The starting design is a nanobody modelled against an SHSP domain-containing protein from Acidobacteriota. It sits with its CDR2 and CDR3 loops against a surface formed by a target strand, a helix and the loop that follows that helix.

Target sequence: MEQKKGTPASEAAASVERVTEPKATIKIEGQEFELDAALAQEDKTLKVVLQPHFASVENANITREVKEGKLTVTIVKRAQHKGAR

Starting nanobody sequence: QVQLVESGGGLVQAGGSLRLSCAASGRTFDINRIGWFRQAPGKEREIVGAIILDIDLKYYADSVRGRVTISRDYAQNTVYLQMNSLKPEDTAVYYCAAGRDSRGPFMQDSDSYLYWGQGTQVTVSS

Predicted structure:
Amino acid sequence: MEQKKGTPASEAAASVERVTEPKATIKIEGQEFELDAALAQEDKTLKVVLQPHFASVENANITREVKEGKLTVTIVKRAQHKGAR
Amino acid sequence: QVQLVESGGGLVQAGGSLRLSCAASGRTFDINRIGWFRQAPGKEREIVGAIILDIDLKYYADSVRGRVTISRDYAQNTVYLQMNSLKPEDTAVYYCAAGRDSRGPFMQDSDSYLYWGQGTQVTVSS
């Protein structure tokens, strides 16, 4: 007897298409870089790789888009509204 | 303490390709950034592209993006600049430069590079 229950998608693999290109585009601090896609697919790995070179990555919003198999990662420093004096 | 030698320059027709080499020697163990710059007569030196070596993070200037590729040979301590679809405006002396800086992401800032090669001439005829 086999019964399978649908597992809720606890990992939302939401709008990210499959990555087939080996290089990803990284947009950070107003610049555009190329990085191996394997390093760019998860926030934890990407932050470890980039943190020694880009301090802003620690408090950044990270979004991903895949078009025609090419991953683009956009990293934007979170706005600090309250202390602008 | 670090010596950089460019090679691979020359005369090529528009639409052609060249591969430049930057061979590093000396005390290279703490070098973590290689940049390629170019300077045409009467113009300021400008970035072409750069690489942060430990993570293979690459930067390309907008004027060459899609036409150039940086790669390297770990065994020979050499970084390459492959240039395709060359245009007459790519005519310049090309320099490689090396830095230690693992911080400061502005690859175009020539002040972050400590060592410079002598340059190799690239001439693209129409």

Every structure and binding outcome described here is a computational prediction, not a measurement. Residues are numbered sequentially along each chain, without an antibody numbering scheme.

In CDR2, the binder's Leu57 lies among the target's Phe33, Leu35, Leu50 and Phe54, while the binder's Lys58 pairs its backbone with that of target Glu34. Target His53 meets the binder's Ile52, Asp54 and Ile55. Along the strand, the binder's Tyr59 and Met107 rest on target Phe33, and its Pro105 and Phe106 meet target Gln31. Each mutant is compared with the parent, meaning the best design so far, and every mutation is in the binder.

Lys58 to Thr leaves the nanobody a roughly equal binder in the prediction. The lysine lies near the target's Lys23, and threonine removes that pairing of positive charges while keeping the hydrogen bond to target Glu34. That bond joins two backbones, which may explain why a different side chain is tolerated. The parent keeps Lys58.

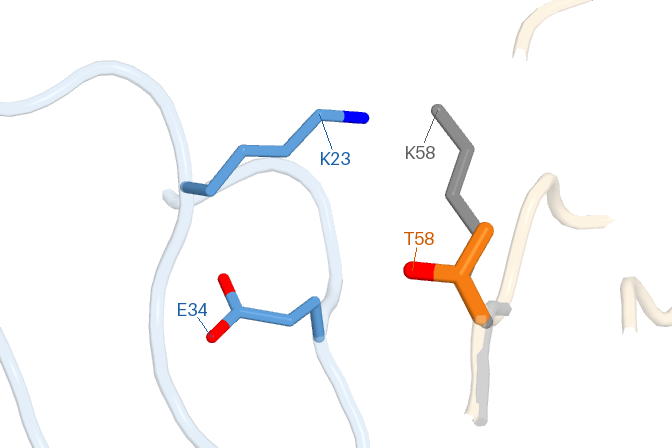
Lys58 to Thr, with the old side chain in gray, the new one in orange, and target residues Lys23 and Glu34 in blue. Here and below, any dashes link polar atoms that lie close in one sampled model; the text goes by what most predictions agree on, which may be fewer bonds.

Given Leu57 to Ile, the model expects greatly diminished binding. Isoleucine still touches the target's Phe33 and Leu35 on the strand but loses Leu50 and Phe54. The two side chains have the same atoms, yet isoleucine branches closer to the backbone. The likely lesson is that spanning this hydrophobic patch takes a particular shape, and Leu57 stays.

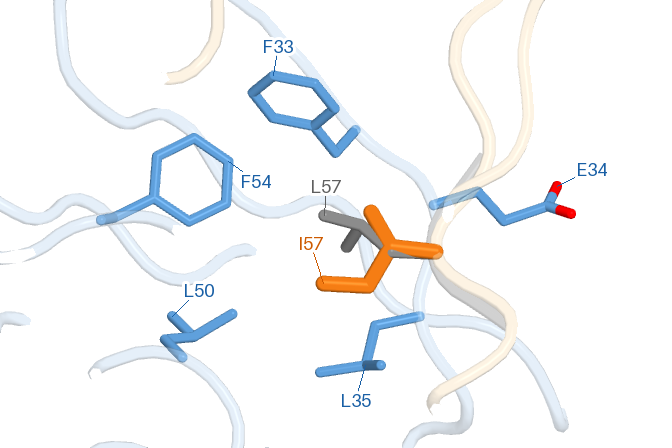
Leu57 to Ile, with target residues Phe33, Glu34, Leu35, Leu50 and Phe54.

For Leu57 to Lys, the predicted call is far worse. Where leucine has a defined seat on the target, the lysine mutant cannot be placed reliably, so there are no new contacts to interpret. A plausible cause is the cost of taking a charged amine out of water and putting it among nonpolar side chains. The mutation is dropped.

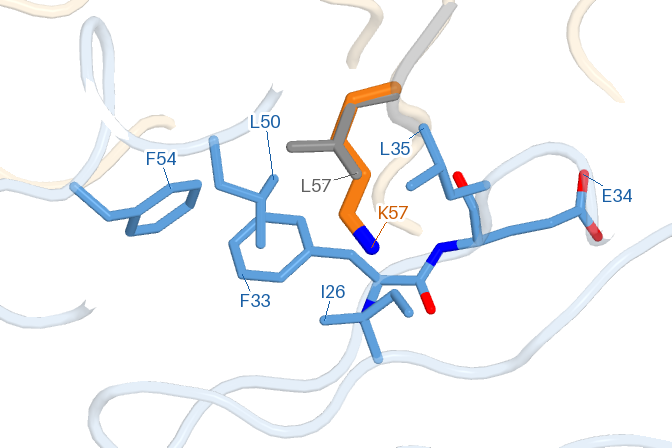
Leu57 to Lys, laid onto the parent's pose, with target residues Ile26, Phe33, Glu34, Leu35, Leu50 and Phe54.

Following Leu57 to Arg, the complex is predicted to be much less stable. Again the model finds no trustworthy arrangement of the two proteins. Arginine's broad, charged tip needs water or hydrogen-bond partners, which the target's leucines and phenylalanines presumably fail to supply. The parent is unchanged.

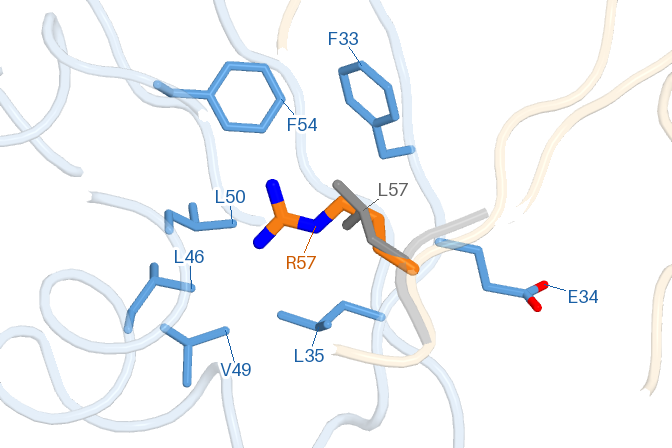
Leu57 to Arg, laid onto the parent's pose, with target residues including Phe33, Leu35, Leu46, Val49, Leu50 and Phe54.

Leu57 to Tyr makes the nanobody a far weaker predicted binder. An aromatic ring can suit phenylalanine neighbours, but here leucine's contacts give way to an uncertain placement of the whole binder. Tyrosine may be too bulky and rigid for the space, or its hydroxyl may lack a partner. It is not adopted.

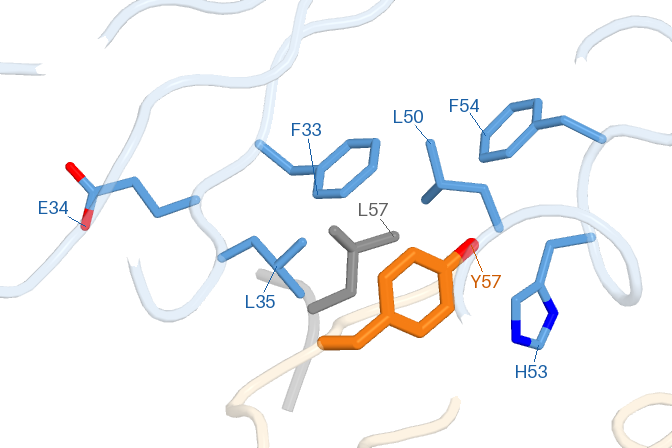
Leu57 to Tyr, with target residues Phe33, Glu34, Leu35, Leu50, His53 and Phe54.

With Leu57 to Gln, the model expects sharply reduced binding, and it yields no dependable picture of the interface. Glutamine is uncharged and close to leucine in size, but its amide is polar. Taken together, the substitutions suggest that this site needs both nonpolar chemistry and a close fit. Leucine is retained.

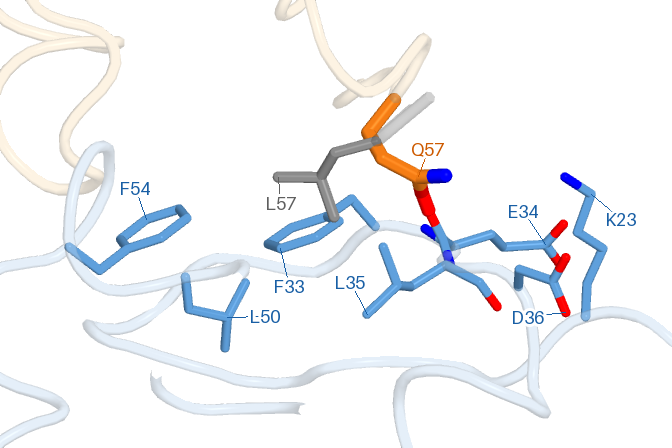
Leu57 to Gln, with target residues including Phe33, Leu35, Leu50 and Phe54.

For Asp56 to Lys, the computed verdict is no real difference. The aspartate sits near the target's Asp36, so reversing its charge could in principle turn repulsion into attraction. The lysine, however, only grazes target Glu34, Leu35 and Asp36. Charges that remain in water are well screened, which may account for the indifference. Asp56 remains.

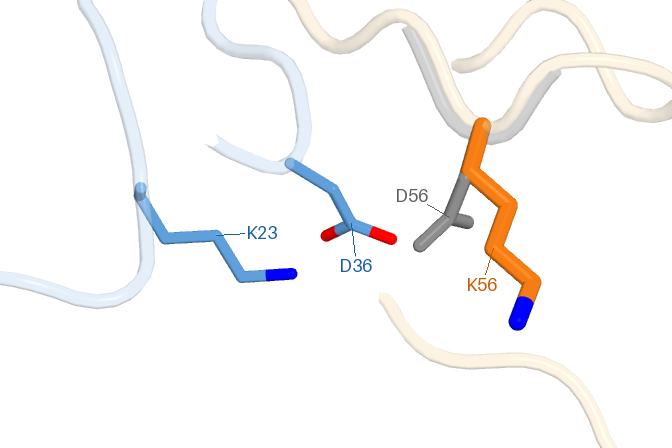
Asp56 to Lys, with target residues Lys23 and Asp36.

After Arg33 to Ile, the modelled complex is more stable. This binder position is in CDR1, and neither side chain makes a lasting contact with the target. Elsewhere, the binder's Lys58 gains a salt bridge to target Glu34. The effect may be indirect, perhaps through the way the binding loops settle, though the contacts do not establish a mechanism. This mutant becomes the parent, and comparisons now start from its somewhat shifted contacts.

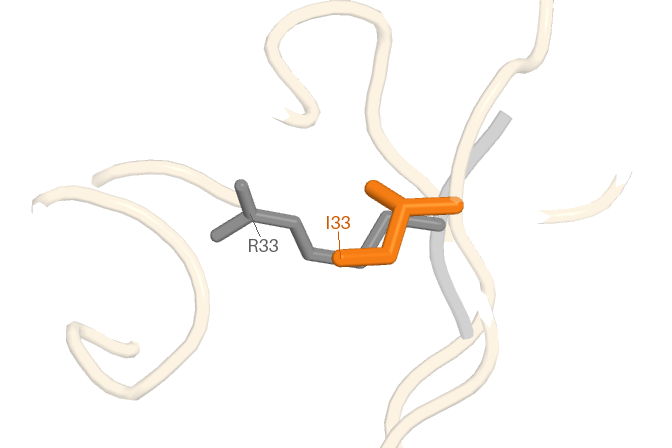
Arg33 to Ile, with no target residue near enough to be drawn.

Gly104 to Trp leaves predicted binding about as good as the parent's. In CDR3, the glycine makes a backbone-to-backbone hydrogen bond with target His53. Tryptophan keeps it and adds contacts with the target's Glu29, Gln31, Phe33 and Phe54, while the binder's Tyr59 comes against target Gln31. However, the binder's Ser102 loses its backbone hydrogen bond to His53. Gains and losses may cancel, so a larger contact surface need not mean a better design. Gly104 is kept.

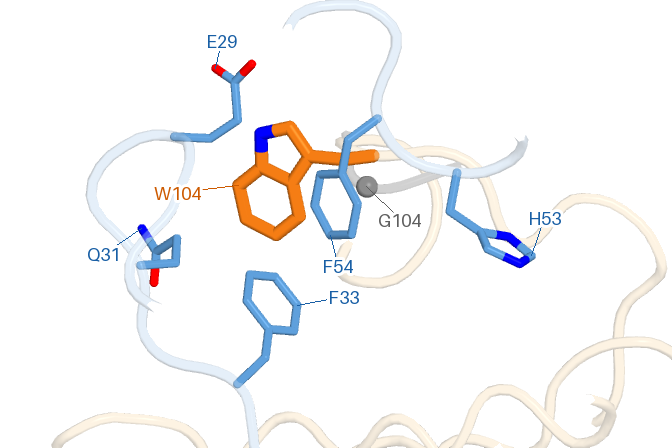
Gly104 to Trp, with target residues Glu29, Gln31, Phe33, His53 and Phe54.

Given Asp56 to Phe, binding is expected to diminish. Both residues only brush target Glu34, and the binder's Arg103 gains a contact with target His53, so the contacts do not explain the decline. One possibility is that the ring adds exposed hydrophobic surface with nothing to cover it. The parent stands.

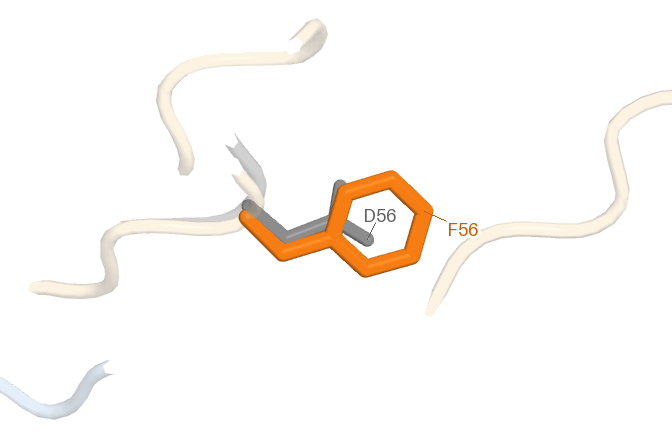
Asp56 to Phe, with no target residue within drawing range.

For Ile55 to Asp, the prediction is much worse. Either side chain lies against Val49 on the target helix, but aspartate offers a carboxylate to a nonpolar neighbour. The binder's Leu57 also loses its contact with target Phe54. The mismatch therefore seems to disturb the adjacent hydrophobic packing as well, and Ile55 stays.

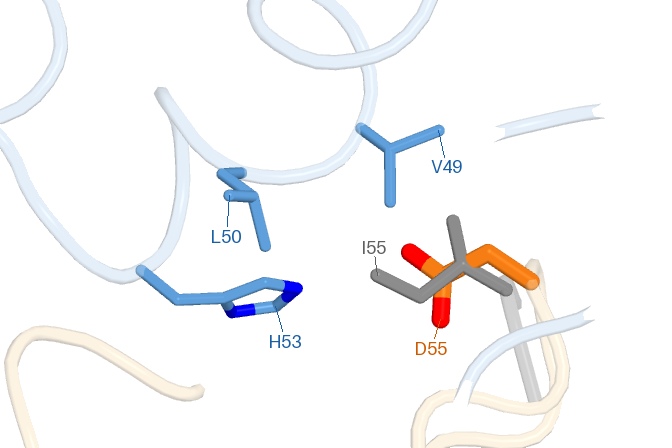
Ile55 to Asp, with target residues Val49, Leu50 and His53.

Following Pro105 to Asn, the computed complex is about equally stable. In this parent, the CDR3 proline only skims target Glu29, and asparagine makes similarly faint contact with target Glu29 and Gln31. Little appears to be lost with proline's rigid ring or gained with the amide. The mutation is not carried forward.

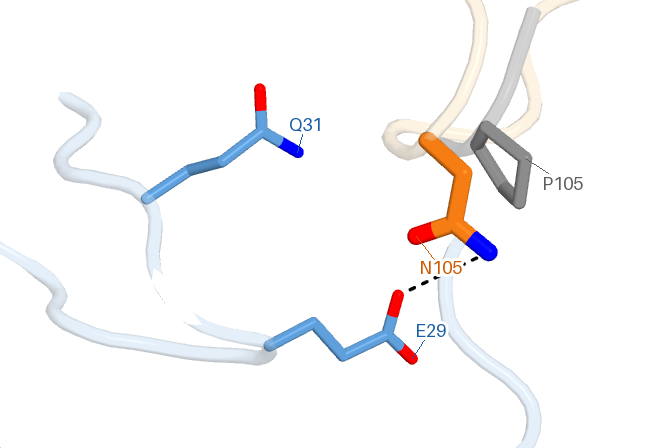
Pro105 to Asn, with target residues Glu29 and Gln31.

Gly104 to Thr leaves the nanobody a weaker binder in the model. Threonine preserves the backbone bond to target His53 and adds a contact with target Phe54, but the binder's Ser102 loses its backbone hydrogen bond to His53, just as it does with tryptophan. One reading is that either side chain perturbs the loop, and only tryptophan adds enough contact to compensate. The parent keeps glycine.

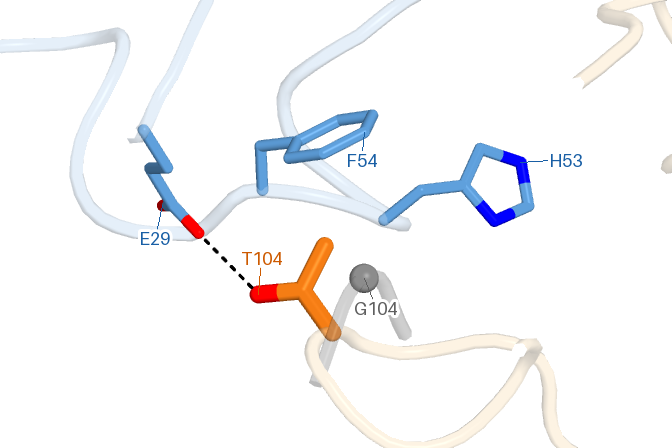
Gly104 to Thr, with target residues Glu29, His53 and Phe54.

Given Ile52 to Leu, the model expects improved binding. Both side chains rest against target His53 from CDR2. Meanwhile, the binder's Pro105 gains a backbone hydrogen bond to target Gln31, and its Ser102 gives up a hydrogen bond to His53. Moving the branch point may fit the histidine ring better and let CDR3 settle differently, although this exchange of contacts does not fully explain the gain. The mutant, carrying Ile33 and Leu52, becomes the parent.

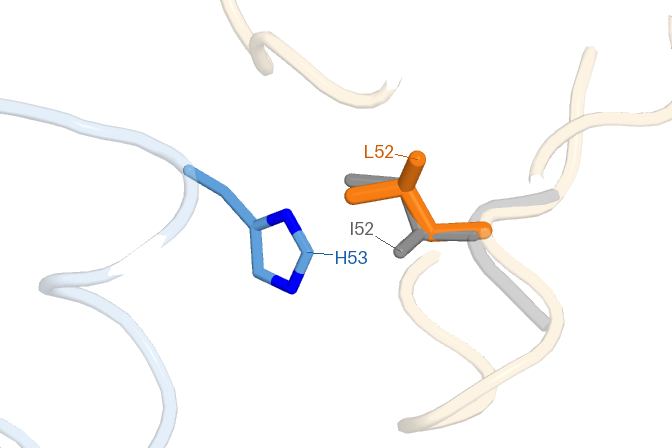
Ile52 to Leu, with target residue His53.

For Arg103 to Ile, the predicted call is worse. This CDR3 position makes only glancing contact with target His53 before and after, while the binder's framework residue Arg65 loses its contact with target Glu32. The local contacts offer no explanation, but the distant loss could reflect a shift in how the nanobody sits. Arg103 is retained.

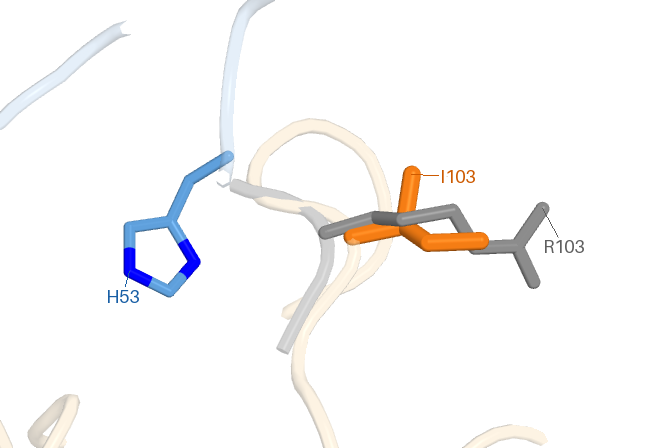
Arg103 to Ile, with target residue His53.

After Tyr59 to Leu, the predicted stability of the complex is much the same. Leucine takes over the CDR2 tyrosine's contact with target Phe33, suggesting that an aliphatic side chain can serve here as well as a ring. The backbone hydrogen bond from the binder's Pro105 to target Gln31 disappears without an evident net cost. Tyr59 remains in the parent.

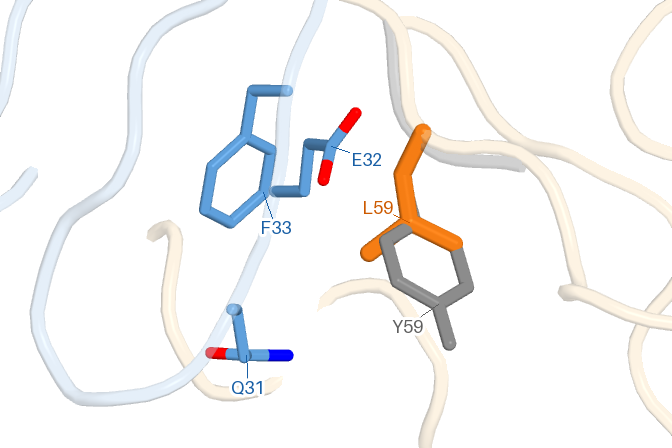
Tyr59 to Leu, with target residues Gln31, Glu32 and Phe33.

Pro105 to Ser gives a binder predicted to be about as good as the parent. Here proline has a backbone hydrogen bond to target Gln31 and leans on target Phe54, whereas serine only brushes the target's Glu29, Gln31, His53 and Phe54. As with asparagine, the position appears tolerant of a small polar residue. The mutation is not taken up.

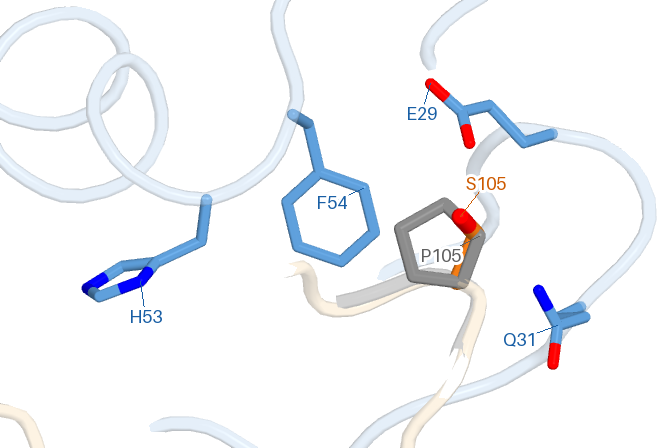
Pro105 to Ser, with target residues Glu29, Gln31, His53 and Phe54.

The best design overall carries Arg33 to Ile and Ile52 to Leu. It is predicted to be far better than the starting design, and its interface is modelled with confidence.

Final nanobody sequence: QVQLVESGGGLVQAGGSLRLSCAASGRTFDINIIGWFRQAPGKEREIVGAILLDIDLKYYADSVRGRVTISRDYAQNTVYLQMNSLKPEDTAVYYCAAGRDSRGPFMQDSDSYLYWGQGTQVTVSS

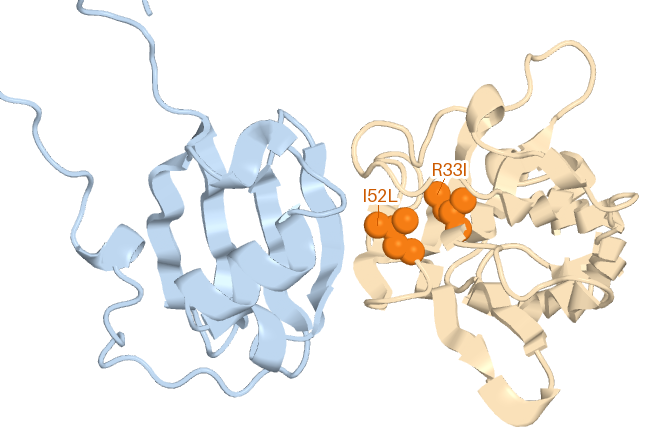
The whole final complex, with the target in pale blue, the binder in pale orange, and the changed side chains Ile33 and Leu52 as orange spheres.

Against this target, the predictions favor a closely fitted hydrophobic CDR2. They want leucine at binder position 57, against the target's Phe33, Leu35 and Phe54, and a nonpolar residue such as isoleucine at 55, against target Val49 and His53. At binder position 52, also against His53, they prefer leucine to isoleucine. Away from direct contact, they prefer isoleucine to arginine at binder position 33.

Polar contacts surround this core in the favored model. The binder's Asp54, Ser102 and Gly104 hydrogen-bond to target His53, its Pro105 and Gln108 bond to target Gln31, and its Lys58 holds target Glu34 through both backbone and charge. Binder positions 58, 59 and 105 accept the substitutions tried, without gaining from them.

The predictions argue most strongly against charge, polarity or a different shape at binder position 57, and against aspartate at 55. They also disfavor phenylalanine at 56, isoleucine at 103 and threonine at 104. On this surface, they favor a good fit to the hydrophobic patch and to target His53 over simply adding hydrophobic bulk around the edge.